Side-chain replacements in an antibody Fv against a SUI1 homolog

The target was the protein translation factor SUI1 homolog from Methanopyrus kandleri: MQEDDICPVCGLPKELCVCEEVSKETVEKIKIYTEQVRPGKVVTIIEGLDDAGIDLQELASKLKRECACGGTAKEGKIILQGDHRNKVREFLIKKEGFSEDAIEVT

The starting Fv, numbered sequentially along its heavy (H:) and light (L:) chains, was: VH: EVQLVQSGAEVKKPGESLKISCKGSGYTFTEYEIGWVRQMPGKGLEWMGDIYPDDSDTTYSEKFKVQVTISADKSISTAYLQWSSLKASDTAMYYCARGPPFIFSEDEGGFQYWGQGTLVTVSS VL: DIVMTQTPLSLSVTPGQPASISCRSSQSLLFKKGINFLHWYLQKPGQSPQLLIYKASNRFSGVPDRFSGSGSGTDFTLKISRVEAEDVGVYYCSQDYTDPDTFGQGTKVEIK

Co-folded model of the target and the binder:
């Protein structure tokens, strides 16, 4: 292959890239789930985004607008007021380009 | 240091409007609820309602729901309690307090920080 | 609405002696993982309320260890192991298990 065969993640030629050794570690799925914080109130938690090189604050802002809810990004997670699991899944797939196989909704 | 600073005492007549404020500092204002608590002279504490400033999600006690408006301006870390038409029975001390975060935390609960209070006196 | 009932409503204590305040809720405040949505406040004369105990048994930052909370479900107790002059005021329990938040009537603690 050509000199232009550069790993898009690390920027090295593929022959020198160590991303394969890193990729042998299990790539964790993006997990979307709810948690009750008190009776009648739930939050939606999105985790597993740290490894995707994503600006969590920016994504949280997009999700808050999409779901018309409050929320924050903190400690590698996005947390949204209410149960928005389906909207979040659809947004990540259709608007942010994630594979369906990379997302686990529970 | 977490602080909630309320606007000063008010002397009003029945029928007048009023908006009192509560400015939070020393923490991320949008991560916590702000609640409003009334204390009538010589009486106990009454929860009036709360607001989550990030999305303005507001909950009212049924007793106060039509009497007051709770709002927030997150750009200046300030919550408000507002009457469109005061009554003599609104004479009381009004506290704002920082309620729990919407994120569950083992180390947090209840109204952890309170403003100094705003005395509202409504008399003819 | 959850009714919070405190007993006694007034308490006169000799300095250095223990004090105990009871709070009963009209329904359980117990949530998942053993969490009780019950809190205790002290309002000293002329001051704003201050949090003492959150979630039944956790002392808030800066609260002396002579204050302790216990109980679960519908029955809760605040204890002061040795009452000091600075502990004078009105003690309130509260719940934020469901809306509306509600407070007990208050327990006035005095030194005799």
């Amino acid at each position: 292959m050509q000199e232009d065969d550069i790993c898009p993640v690390c920027g090295l030629p593929k022959e020198l890239c160590v991303c394969e050794e890193v990729s042998k570690e299990t790539v964790e799925k993006i997990k979307i789930y709810t948690e009750q914080v008190r009776p009648g109130k739930v939050v939606t938690i999105i985790e597993g985004l740290d490894d995707a090189g994503i600006d969590l604050q920016e994504l949280a802002s997009k999700l808050k607008r999409e779901c018309a809810c409050g929320g924050t990004a903190k400690e590698g997670k996005i947390i949204l007021q209410g149960d928005h699991r389906n909207k979040v899944r659809e947004f990540l797939i259709k608007k942010e380009g994630f594979s369906e196989d990379a997302i686990e909704v529970t | 240091e977490v602080q909630l600073v309320q606007s000063g005492a008010e002397v009003k007549k029945p029928g007048e409007s009023l908006k009192i404020s509560c400015k939070g500092s020393g923490y991320t204002f949008t991560e916590y609820e702000i609640g409003w608590v009334r204390q009538m002279p010589g009486k106990g504490l009454e929860w009036m309602g709360d607001i989550y400033p990030d999305d303005s999600d507001t909950t009212y006690s049924e007793k106060f729901k039509v009497q007051v408006t709770i709002s927030a301006d997150k750009s200046i870390s300030t919550a408000y309690l507002q009457w469109s038409s005061l009554k003599a029975s609104d004479t009381a001390m009004y506290y704002c307090a920082r309620g729990p975060p919407f994120i569950f935390s083992e180390d947090e609960g209840g109204f952890q920080y309170w403003g100094q209070g705003t005395l509202v006196t409504v008399s003819s | 609405d959850i009714v919070m009932t405190q007993t006694p409503l007034s308490l006169s204590v000799t300095p250095g002696q223990p004090a105990s305040i009871s709070c009963r809720s009209s329904q359980s405040l117990l949530f998942k993982k053993g969490i009780n949505f019950l809190h205790w406040y002290l309002q000293k004369p002329g001051q704003s309320p201050q949090l003492l105990i959150y979630k039944a048994s956790n002392r808030f930052s800066g609260v002396p260890d002579r204050f302790s909370g216990s109980g679960s479900g519908t029955d809760f107790t605040l204890k002061i192991s040795r009452v000091e002059a600075e502990d004078v005021g009105v003690y309130y329990c509260s719940q934020d298990y469901t809306d509306p938040d509600t407070f007990g009537q208050g327990t006035k603690v005095e030194i005799k």

All structures and binding changes described here were predicted by computation, and none was measured.

The first mutant, H:D54A, was predicted to impair binding relative to the starting design. In CDR-H2, H:Asp54 had formed a salt bridge with target Lys64, rested against Gly70 and hydrogen-bonded to the Gly71 backbone. Alanine, with no carboxylate, only grazed target Cys69 and Gly70, and neighboring H:Asp55 also lost its hold on Gly70.

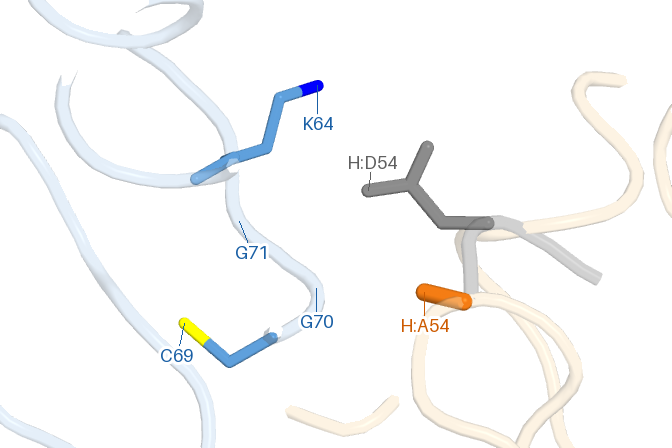
H:D54A is shown with the old side chain in gray, the new one in orange, and target Lys64, Cys69, Gly70 and Gly71 in blue. The close-ups each come from a single predicted structure, whose polar contacts are dashed; the text counts only contacts that most of the models share.

H:F102Q + L:D96I + L:Y97I was predicted to impair binding severely. H:Phe102 in CDR-H3 had covered target Gly71, Thr72 and Ile79, while in CDR-L3 the L:Asp96 backbone had hydrogen-bonded to target Arg38 and L:Tyr97 had lain against Pro39. The mutant could not be placed reliably on the target, so its contacts offered no explanation.

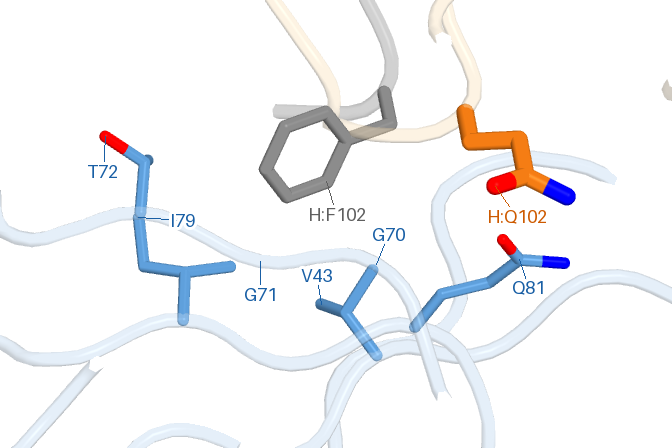
H:F102Q is shown with target Gly71, Thr72, Ile79 and Gln81.

H:D54Y was also predicted to impair binding. Tyrosine lay against target Cys69 and Gly70 but replaced neither the Lys64 salt bridge nor the Gly71 hydrogen bond, and H:Asp55 again lost Gly70. That both a small and a large neutral residue fell short suggested that the site favored aspartate's charge and hydrogen bonding.

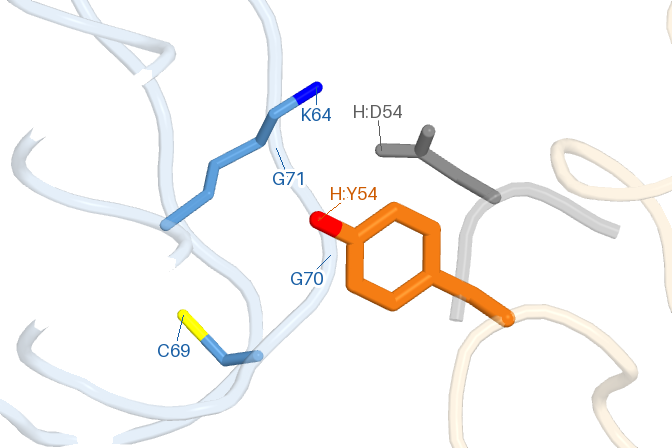
H:D54Y is shown with target Lys64, Cys69, Gly70 and Gly71.

For H:E31Q + H:D55V + H:F102Q, the prediction was impaired binding. In CDR-H1, neutral H:Gln31 gave up the salt bridge to target Lys74. H:Val55 kept contact with target Cys69 but could not hydrogen-bond to the Gly70 backbone, and H:Gln102 met target Gln81 instead of the surface the phenyl ring had covered. Any of these losses could have contributed.

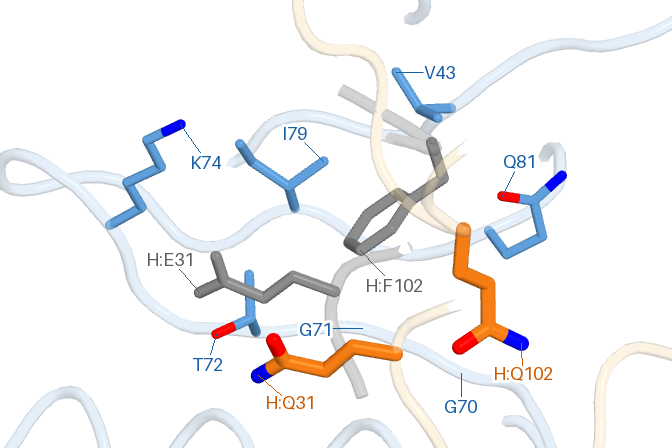
H:F102Q and H:E31Q are shown with target Thr72, Lys74, Ile79 and Gln81.

H:Y52L + H:F102T + L:F31L was predicted to impair binding greatly. It removed three aromatic rings: H:Tyr52 in CDR-H2 from target Gln81, H:Phe102 from the surface around target Ile79, and L:Phe31 in CDR-L1 from target Gln36, Arg38 and Pro39. No dependable model of the complex emerged, leaving lost packing a plausible but unconfirmed cause.

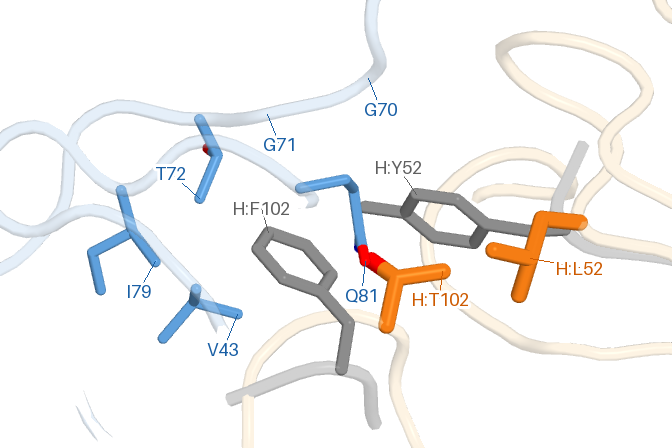
H:F102T and H:Y52L are shown with target Gly71, Thr72, Ile79 and Gln81.

H:I103D was predicted to improve binding over the starting design. Isoleucine at this CDR-H3 position had leaned on target Ile79, whereas aspartate formed a salt bridge with target Lys74. H:Phe102 also reached target Val43, and L:Lys32 hydrogen-bonded to the backbone of target Gln36. These gains apparently outweighed the lost hydrophobic contact, and the mutant became the best design so far.

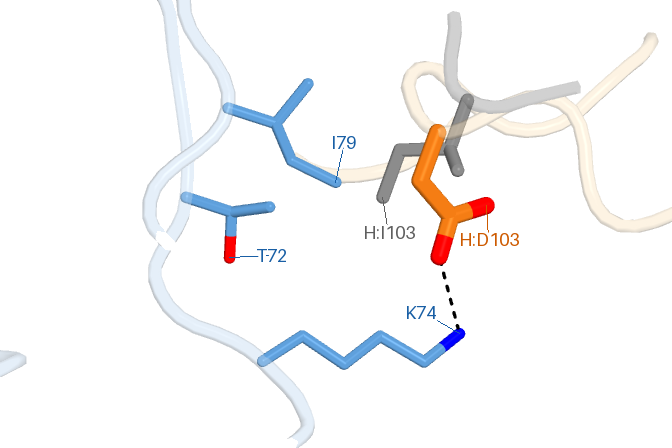
H:I103D is shown with target Thr72, Lys74 and Ile79.

Added to that design, H:E31W + L:F37L + L:D96E was predicted to impair binding slightly. H:Glu31, which now hydrogen-bonded to target Thr72, gave way to a tryptophan that only brushed it. In CDR-L1, leucine lost most of the contact L:Phe37 had made with target Arg38, while L:Glu96 preserved the backbone hydrogen bond to that arginine. New salt bridges elsewhere may have softened the cost.

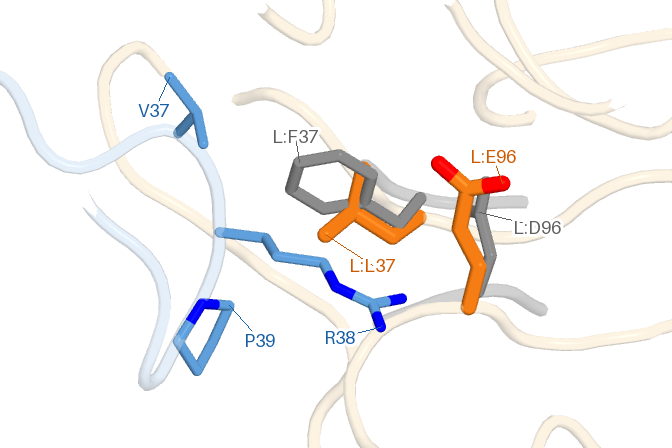
L:F37L and L:D96E are shown with target Val37, Arg38 and Pro39.

H:E31W alone left predicted binding essentially unchanged and was not kept. The hydrogen bond to target Thr72 again became a glancing contact. Target Lys74 lost H:Asp103 but gained H:Ser105 and H:Glu106 as partners, which may have balanced the exchange.

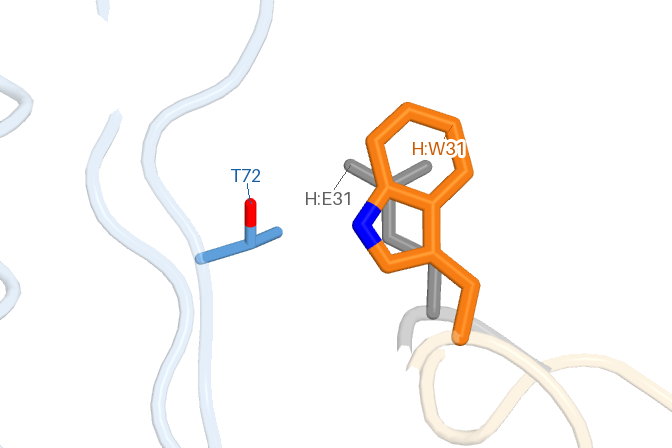
H:E31W is shown with target Thr72.

L:F31L was predicted to impair binding. Phenylalanine had spanned target Gln36, Val37, Arg38 and Pro39, and leucine kept all but Val37. Heavy-chain contacts also disappeared, including the salt bridge from H:Glu33 to target Lys41, suggesting that the broad ring helped seat the whole Fv.

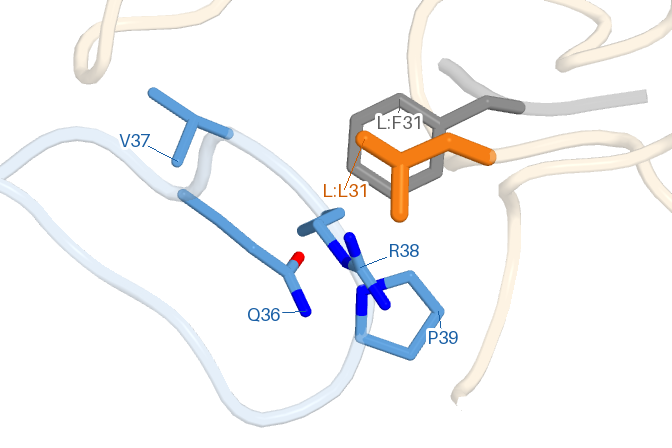
L:F31L is shown with target Gln36, Val37, Arg38 and Pro39.

With H:D55W, binding was predicted to stay about the same. Aspartate had touched target Cys69 and Gly70 and hydrogen-bonded to the Gly70 backbone; tryptophan touched Ala68 and Cys69 and bonded to the Ala68 backbone. One grip on this target loop seemed to substitute for another, and the replacement was not carried forward.

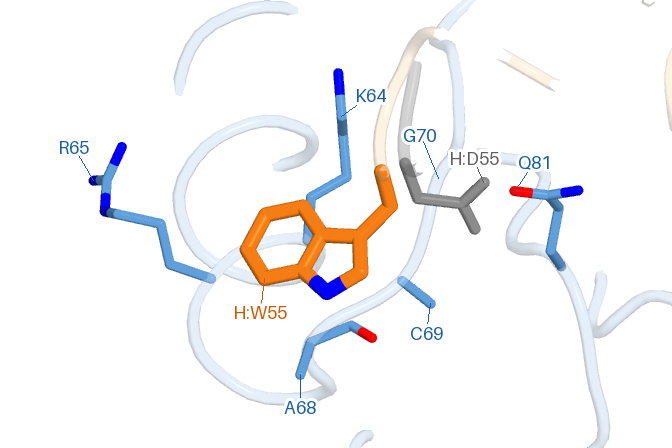
H:D55W is shown with target Ala68, Cys69 and Gly70.

H:E31W + H:D103Y + L:D96E was predicted to improve binding and became the best design so far. H:Tyr103 traded the salt bridge with target Lys74 for packing against Lys74 and Ile79. H:Trp31 retained a hydrogen bond to target Thr72 and lay against both Thr72 and Lys74, while L:Glu96 made only a marginal contact with target Arg38 in place of the backbone hydrogen bond. Lysine's long aliphatic stem suits aromatic neighbors, and since H:E31W alone had been neutral, the two rings may have cooperated. No single replacement could be credited, however.

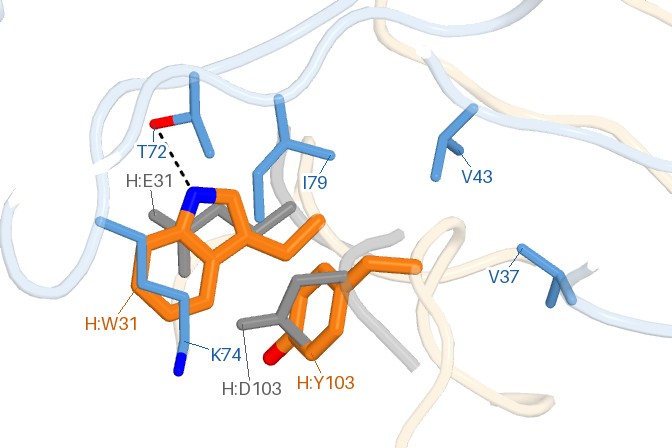
H:D103Y and H:E31W are shown with target Thr72, Lys74 and Ile79.

On this background, H:E33Q had no appreciable effect on predicted binding and was set aside. H:Glu33 in CDR-H1 by now scarcely reached target Lys41, so there was probably little to lose. Glutamine made no lasting contact, and that lysine paired with L:Asp99.

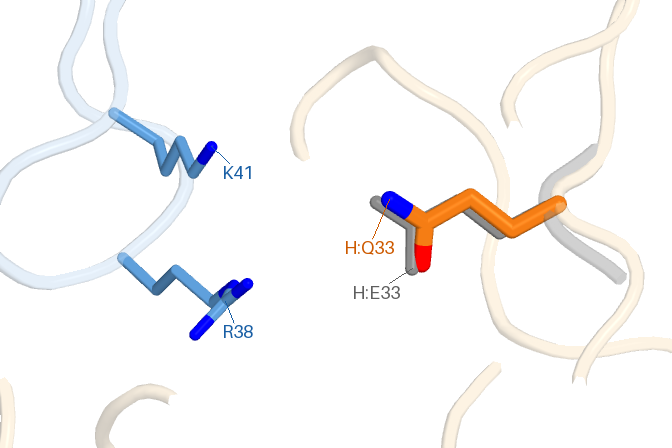
H:E33Q is shown with target Arg38 and Lys41.

H:D54L + H:T59L + H:F102L was predicted to impair binding sharply. H:Leu54 touched target Gly71 and Thr72 but lacked aspartate's salt bridge and hydrogen bond, and H:Leu59 in CDR-H2 lost a faint contact with target Lys41. Whereas H:Phe102 had covered target Val43, Gly71, Thr72, Ile79 and Gln81, leucine reached only Ile79. Hydrophobicity alone seemed a poor substitute for the carboxylate and the flat ring.

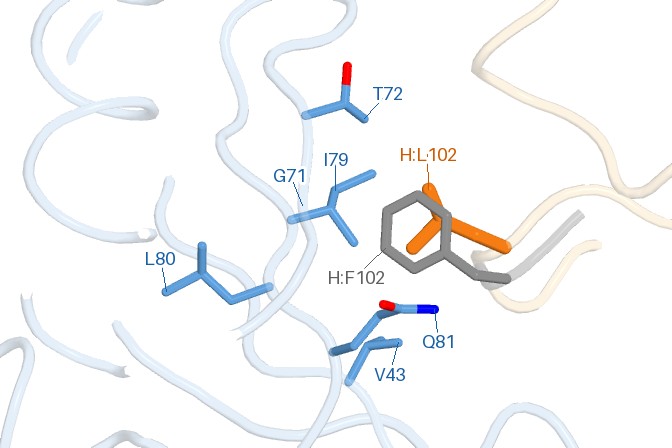
H:F102L is shown with target Val43, Gly71, Thr72, Ile79 and Gln81.

H:W31Y + H:F102Y + L:Y97M was likewise predicted to impair binding by a wide margin. H:Tyr31 lost tryptophan's contact with target Lys74 and only skimmed Thr72, while L:Met97 stayed on target Pro39. H:Tyr102 hydrogen-bonded to the target backbone at Gly71, Thr72 and Ile79 but no longer packed against Val43, Ile79 or Gln81. Accommodating its hydroxyl may have shifted the interface, since H:Asp54 also lost its bond to target Gly71, although the replacements were not tested separately.

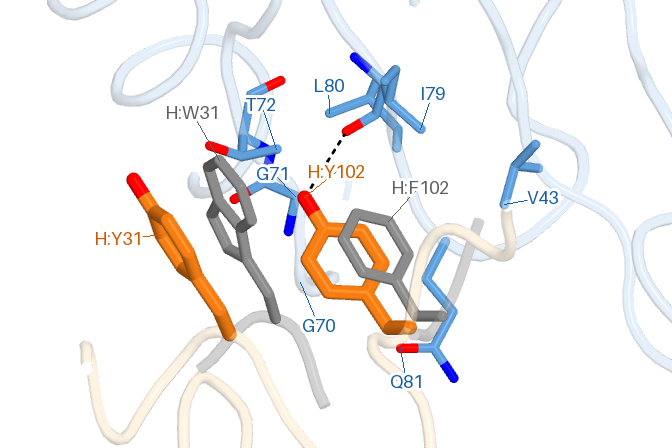
H:F102Y and H:W31Y are shown with target Val43, Gly71, Thr72 and Ile79.

H:E33W was predicted to improve binding and was retained. Where glutamate had hardly reached target Lys41, the indole packed against it, and H:Asp55 gained a hydrogen bond to target Gln81. Because glutamine here had made no difference, the gain probably came from the large ring rather than from removing the charge.

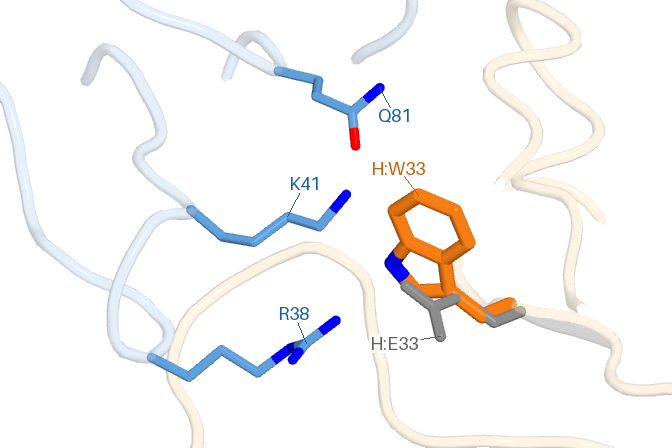
H:E33W is shown with target Arg38, Lys41 and Gln81.

The best design overall carried H:E31W + H:E33W + H:I103Y + L:D96E, which together were predicted to improve binding greatly over the start, with a confidently modelled interface. Its sequence was: VH: EVQLVQSGAEVKKPGESLKISCKGSGYTFTWYWIGWVRQMPGKGLEWMGDIYPDDSDTTYSEKFKVQVTISADKSISTAYLQWSSLKASDTAMYYCARGPPFYFSEDEGGFQYWGQGTLVTVSS VL: DIVMTQTPLSLSVTPGQPASISCRSSQSLLFKKGINFLHWYLQKPGQSPQLLIYKASNRFSGVPDRFSGSGSGTDFTLKISRVEAEDVGVYYCSQEYTDPDTFGQGTKVEIK

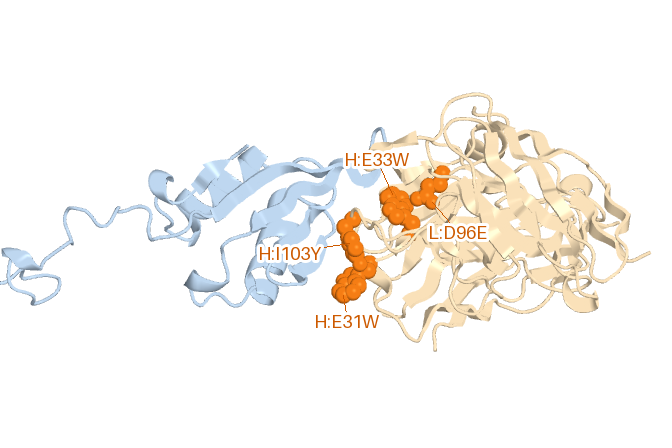
The final complex is shown with the target in pale blue, the Fv in pale orange and the side chains that differ from the start as orange spheres.

Overall, the predictions favored aromatic packing across the target's strands, alongside an acidic anchor. That anchor was H:Asp54, paired with target Lys64 and the Gly71 backbone, and neither alanine nor tyrosine could stand in for it. L:Phe31 was preferred to leucine along target Gln36 to Pro39, where L:Phe37, L:Glu96, L:Tyr97 and L:Asp99 also gathered around Arg38. H:Phe102 covered the patch formed by target Val43, Gly71, Thr72, Ile79 and Gln81. Every mutant that replaced it fared worse, though each carried other replacements too.

Around the target's other interface lysines, the predictions favored large rings: tryptophan at H:33 against Lys41 and, as part of a combined change, tryptophan at H:31 with tyrosine at H:103 against Lys74. Aspartate at H:103 also outperformed isoleucine, and H:55 tolerated aspartate or tryptophan, each hydrogen-bonded to the target backbone. The predictions argued against removing the charge at H:54, shrinking the ring at L:31, or placing a smaller or more polar side chain at H:102.